The starting design is a 69-residue helical minibinder that rests its second and third helices against a bacterial SWIM-type domain-containing protein.

Target: MPLENDATIAAELKSLGYRNIAAFDEEATGGEAWAYYENSQIENAVVYRNKISGRVGNFFEKYDVRLTLHGQEISSTCTCGSGQHICRHAITLLYGWVNDAADFVNLEDVLIDIAKLDKAHLLNIVANIIQQQPHMADIFLARKKLDWDEIDPEPFP

Starting design: GNSNLITDADYEELERLLYEAMKTKSEEEIKRIGMEYLQKIRPKAGRKAFIRIMKYAEKIIEEYLAKKQ

Predicted starting complex, target first:
Amino acid sequence: MPLENDATIAAELKSLGYRNIAAFDEEATGGEAWAYYENSQIENAVVYRNKISGRVGNFFEKYDVRLTLHGQEISSTCTCGSGQHICRHAITLLYGWVNDAADFVNLEDVLIDIAKLDKAHLLNIVANIIQQQPHMADIFLARKKLDWDEIDPEPFP
Amino acid sequence: GNSNLITDADYEELERLLYEAMKTKSEEEIKRIGMEYLQKIRPKAGRKAFIRIMKYAEKIIEEYLAKKQ
């Protein structure tokens, strides 16, 4: 299913175009991220509301990138550890989004499918995720409070 | 992506180079040999076709490394 007409995707992401990213790339790196994008893979590309994520690189190096749009502001994290506010790998993911949005899996679609499973199956999935990434258990432990202000207070109509 | 001039012969040569390297070379050298060939053919295609053959090389290397475990 093409992503461009999906109402669950934030307007800020859908409004981005090549020119926006190229201008940002030129200002930030002198256009270096375009060359990197042209020669790198983007794997596990996911879009979720105002966020995109993916694994960027090649068989010498791969980096996990997460981007969030807050209006016109972009925040990102990348496992490259560069210390840059937005690194060339994050800009590469943005190029992937504007050029190849159809390659991004919409997490809303995944969640709709997962919601069809019964509770026992869902608990098994969560257990497996925690087994692979034990720090994720912190979300559920009694010493961490859920931040209810970050949870969308409006259910679907 | 513009033209795609990457051929079956390019895939076959990449395979040959990688399997030959795997007989005697370190993991790092196998990857370097693969990437050198990929860069040689880079002008023949746009990004998507290039990424397809790069992923092919990666899968060959990954399968080799898994067998060495």

Binder residues K31, M35, L38, M54, E58 and I61 surround the target's loop residue F59, with K31 and M35 also reaching target F60. Binder R42, R47, F50, I51 and K55 cover the target's stretch from Y37 to Q41, while R47 and K48 form salt bridges with target D100.

All structures here, and all verdicts on binding, come from computation rather than measurement. Each mutant is built on and compared with the best design so far, called the reference. Residues belong to the binder unless marked as the target's.

Q: What does L38→F + E58→L do?

A: It is predicted to be strongly deleterious, and no reliable bound structure emerges. L38 and E58 both lie against target F59, and E58 also hydrogen-bonds to target Q41 and pairs with target K62. Leucine cannot supply those polar links, and phenylalanine may crowd the site.

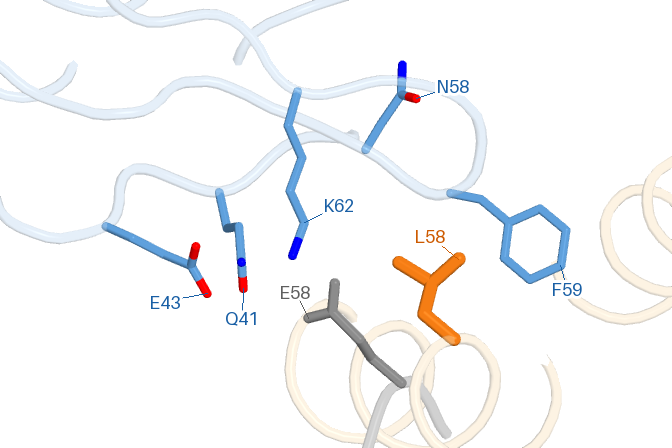
E58→L near target Q41, F59 and K62, with the old side chain gray, the new one orange and target residues blue. Dashes in these pictures mark polar contacts in a single prediction; the text follows the consensus of the predictions, so the two can differ.

Q: How does F50→P + K55→L fare?

A: It is computed to be highly unfavorable, leaving the binding mode uncertain. In the reference, F50 covers target N39 and K55 leans on target Q41. Proline removes the ring and probably distorts the third helix, though leucine's share is unknown.

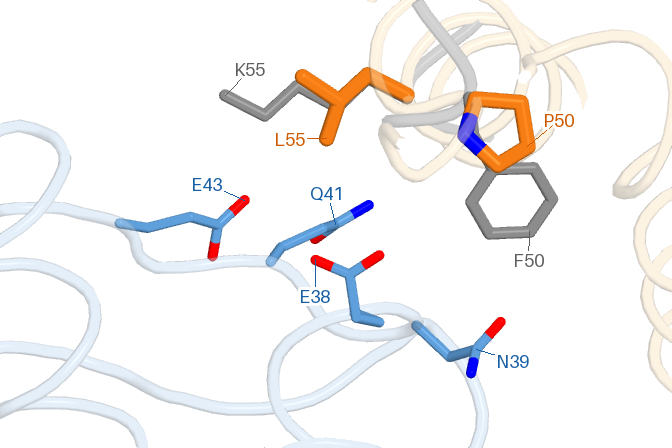
F50→P + K55→L, overlaid on the reference pose, near target N39 and Q41.

Q: What about G34→A + Q39→M?

A: This pair is predicted to be beneficial and becomes the reference. Both second-helix positions go from grazing the target to packing against it, A34 on target F59 and M39 on target N39, although M54 loses touch with target S40. The added nonpolar surface plausibly fills gaps, and alanine also suits a helix better than glycine.

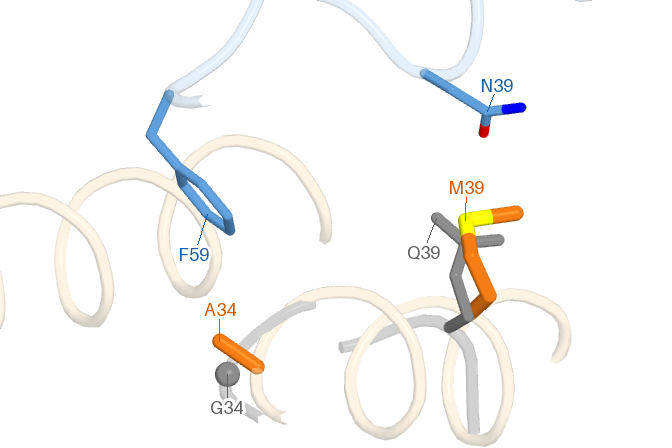
G34→A + Q39→M beside target F59 and N39.

Q: What follows from M39→L + F50→T?

A: The mutant is predicted to be severely damaging and has no dependable placement on the target. Both original side chains rest on target N39, which shorter, branched replacements may fail to cover.

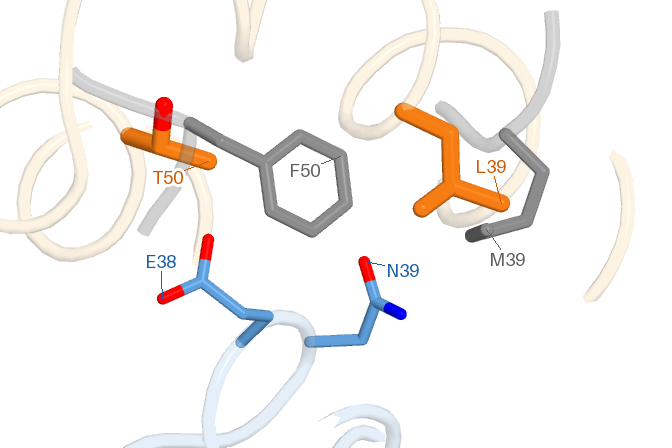
M39→L + F50→T near target E38 and N39.

Q: How does A34→K + R42→F compare?

A: It is computed to be very unfavorable, with no trustworthy complex. Lysine brings length and charge to a small site against target F59. Phenylalanine cannot reproduce R42's salt bridge with target E38 or its hydrogen bonds to that residue's backbone and target N39. Either change could be responsible.

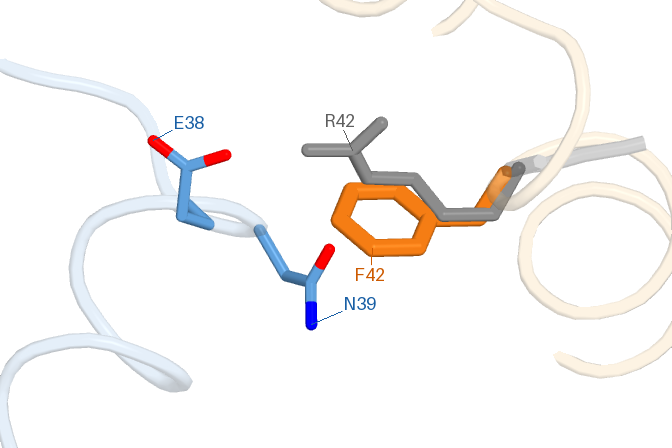
R42→F, overlaid on the reference pose, near target E38 and N39.

Q: And K48→T + M54→K?

A: These mutations are predicted to be strongly deleterious, and the docking becomes uncertain. Threonine gives up the salt bridge to target D100. Lysine would put a charge where M54 nestles against target Q41 and F59, probably a costly place to bury one.

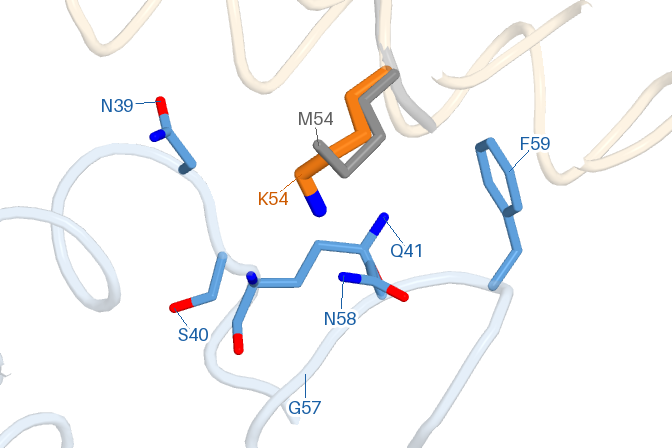
M54→K, overlaid on the reference pose, near target Q41, N58 and F59.

Q: What happens with M39→E + R47→D?

A: The pair is predicted to be highly damaging, with no convincing bound arrangement. R47 hydrogen-bonds to the backbone of target Y37 and S40 and pairs with target D100, which aspartate cannot do. Glutamate replaces M39's nonpolar contact with target N39, and both acids may be repelled by this acidic region.

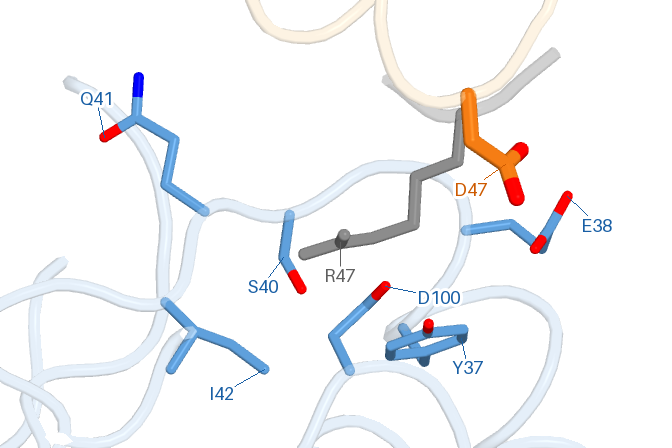
R47→D, overlaid on the reference pose, near target Y37, E38, S40 and D100.

Q: What is the effect of L38→F + E58→S?

A: It is computed to be strongly unfavorable, again without a reliable complex. Serine is polar, but probably too short to reach target Q41 and K62. Both mutants carrying F38 also lose E58, so the two effects cannot be separated.

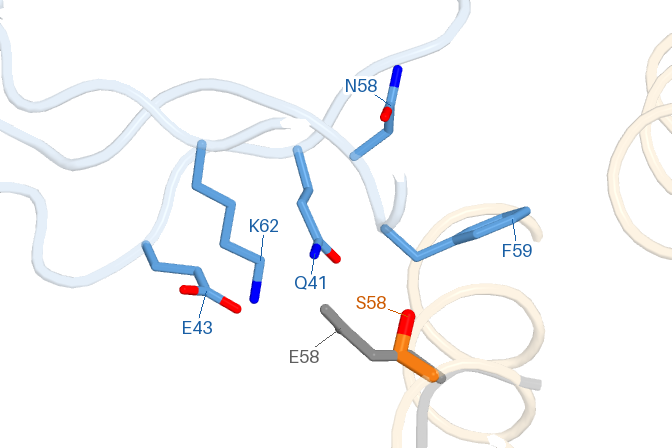
E58→S near target Q41, F59 and K62.

Q: How does K31→F + I51→L turn out?

A: It is predicted to be severely deleterious. F31 still lies on target F59 and F60 but lacks lysine's hydrogen bond to the target F59 backbone. L51 keeps contact with target S40 and Q41, yet F50 leaves target N39, and K55 trades target Q41 for a salt bridge with target E43. The missing hydrogen bond or the shifted packing could explain the drop.

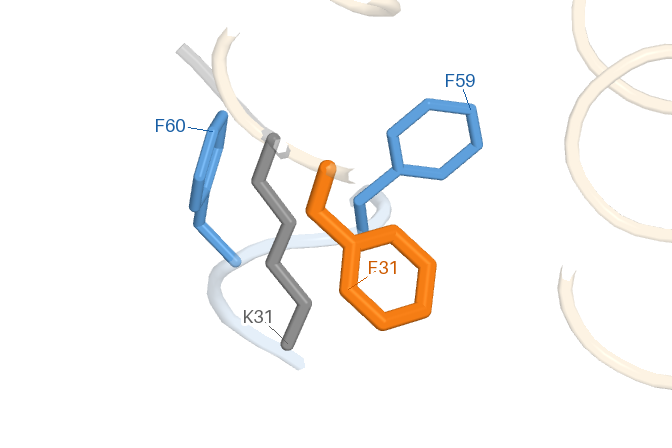
K31→F beside target F59 and F60.

Q: What does Y19→D + R32→Q bring?

A: The mutant is predicted to be advantageous and is the new reference. Position 19, in the first helix, has no lasting target contact, and position 32 only brushes target F60 with either side chain. The contacts do not explain the gain.

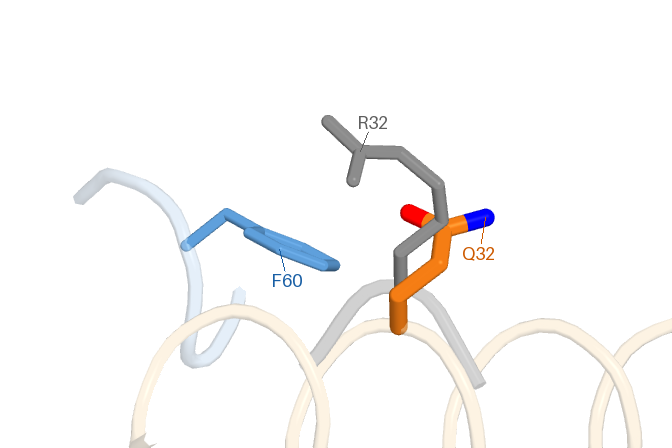
R32→Q near target F60.

Q: What about N2→S + L38→V?

A: This is computed to be highly unfavorable. Loop position 2 stays off the interface. V38 still meets target F59, but K31 loses its hydrogen bond to that residue's backbone and M35 parts from target N58. The shorter valine may unsettle how the helix sits.

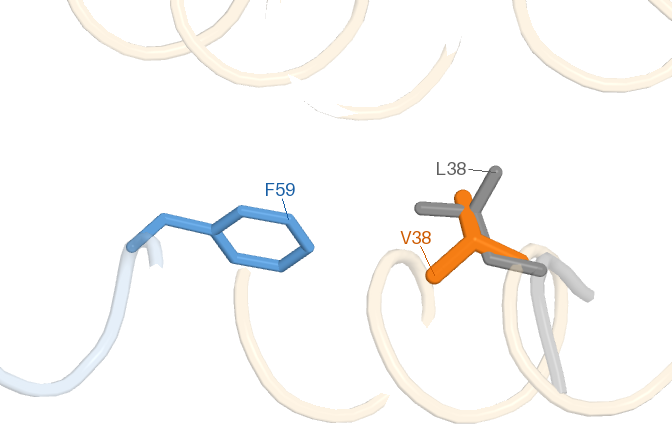
L38→V beside target F59.

Q: How does I51→E + A57→D fare?

A: It is predicted to be very damaging, and its position on the target is unresolved. I51 lies over target S40 and Q41, while A57 sits at the edge of target F59. Both sites probably give a carboxylate too little access to water.

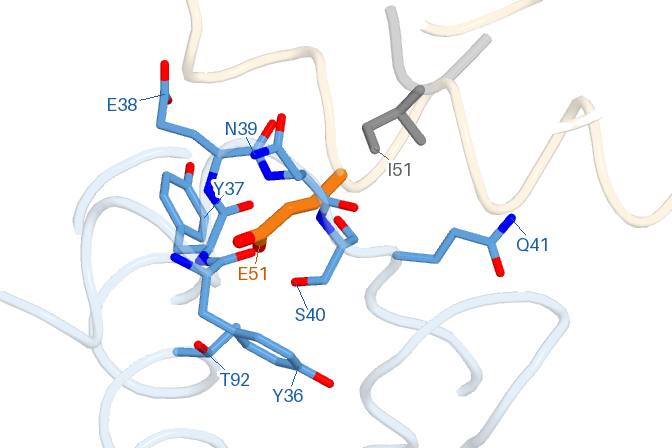
I51→E, overlaid on the reference pose, near target S40 and Q41.

Q: What comes of L17→I + M39→Q?

A: The pair is predicted to be deleterious. Position 17 makes no persistent target contact, while restoring glutamine at 39 reduces packing on target N39 to a glancing touch. This supports methionine there, though isoleucine could also affect the fold.

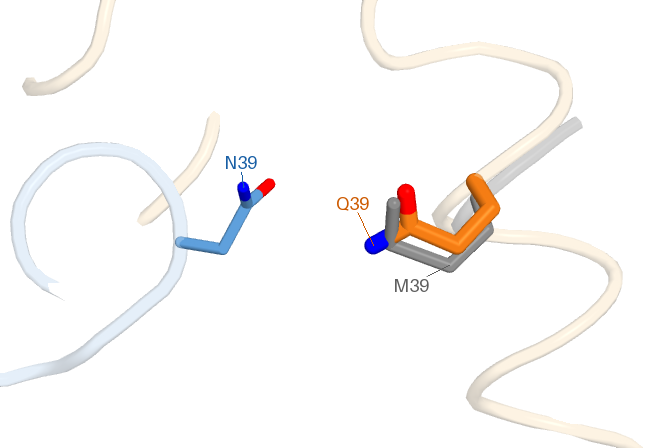
M39→Q beside target N39.

Q: And E28→F + M35→I?

A: They are computed to be unfavorable together. F28 settles on target F60, which glutamate hardly reaches. I35 keeps target F59 and F60 but loses target N58, suggesting that methionine's reach matters.

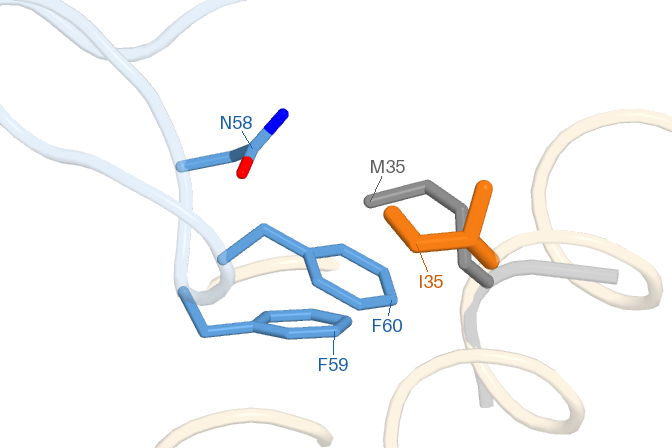
M35→I beside target N58, F59 and F60.

Q: What does A34→G + K55→E do?

A: It is predicted to be damaging. Glycine gives up most of the contact with target F59, although M54 now meets target N58. E55 still rests on target Q41 but brings negative charge near target E43. The lost methyl group, the reversed charge or both may be at fault.

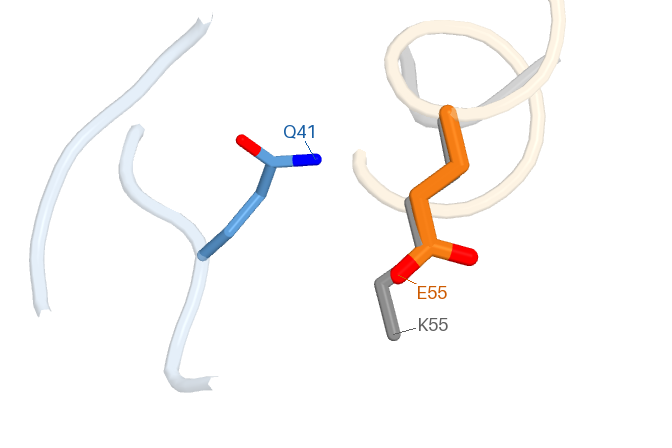
K55→E beside target Q41.

Q: How does E28→L + E36→D compare?

A: It is predicted to be beneficial and takes over as the reference. L28 packs against target F60, and I61 regains a contact with target F59 that had lapsed since the start. D36 has no regular target contact, so leucine against the aromatic ring is the likelier cause.

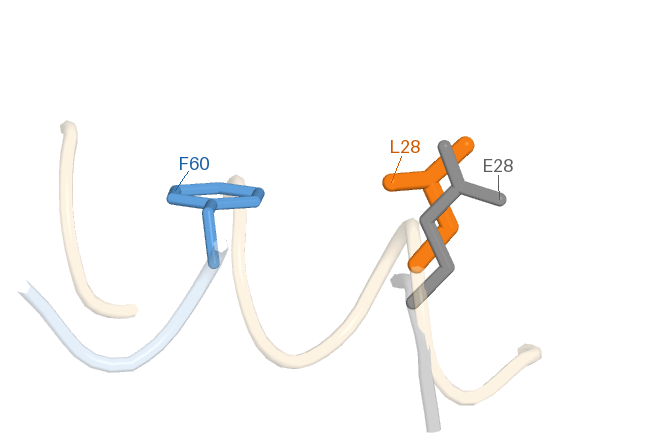
E28→L beside target F60.

Q: What is the effect of I33→V + E62→N?

A: The pair is predicted to be neutral, and the reference stays. Neither position engages the target consistently before or after, which fits the lack of change.

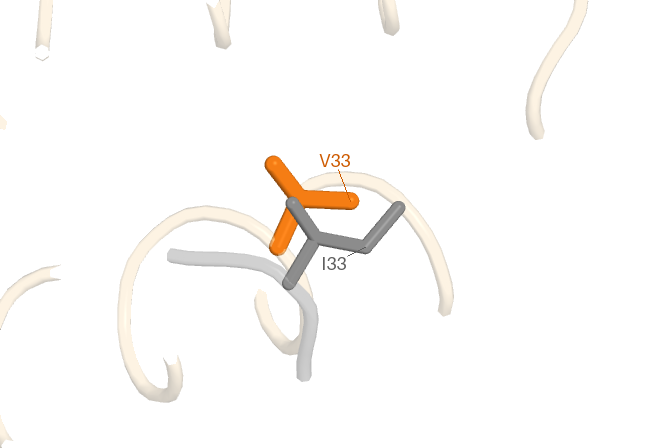
I33→V, with no target residue close enough to show.

Q: What happens with A57→G + E63→R?

A: It is computed to be unfavorable. Position 57 still only skims target F59 and position 63 remains off the interface, but I61 loses its contact with target F59. Glycine may loosen the third helix.

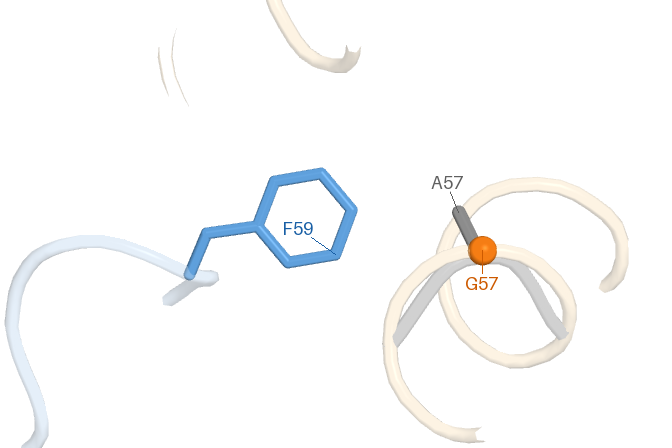
A57→G near target F59.

The best design overall carries Y19→D + E28→L + R32→Q + G34→A + E36→D + Q39→M. It is predicted to bind far better than the start, with a confidently modelled interface.

Final design: GNSNLITDADYEELERLLDEAMKTKSELEIKQIAMDYLMKIRPKAGRKAFIRIMKYAEKIIEEYLAKKQ

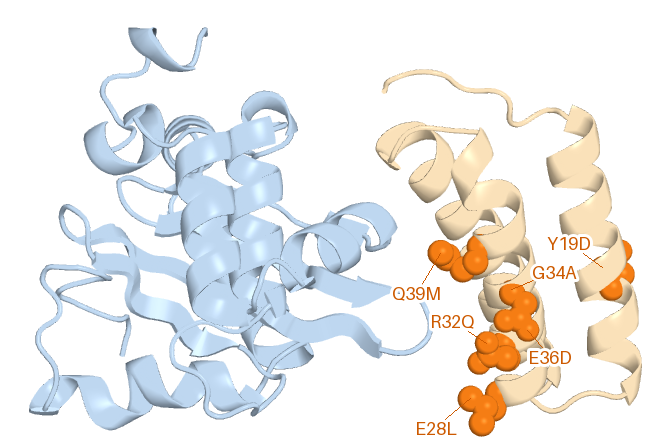
The final complex, with the target pale blue, the binder pale orange and side chains that differ from the start as orange spheres.

The predictions favor close, largely nonpolar packing around target F59 and F60: leucine at 28 and 38, alanine at 34, methionine at 35 and 54, and isoleucine at 61, with Q32 also settling on target F60 in the final model. Along target N39 to Q41, they favor M39, F50, I51 and K55.

They also favor keeping long, charged side chains with specific partners: K31 for the target F59 backbone, R42 for target E38 and N39, R47 for the backbone of target Y37 and S40, K48 for target D100, and E58 for target Q41 and K62.

Because mutations come in pairs, individual preferences remain inferences. The predictions argue against new charges at packed positions, acids in place of R47 or K55, resizing L38, and proline or glycine in the contacting helices.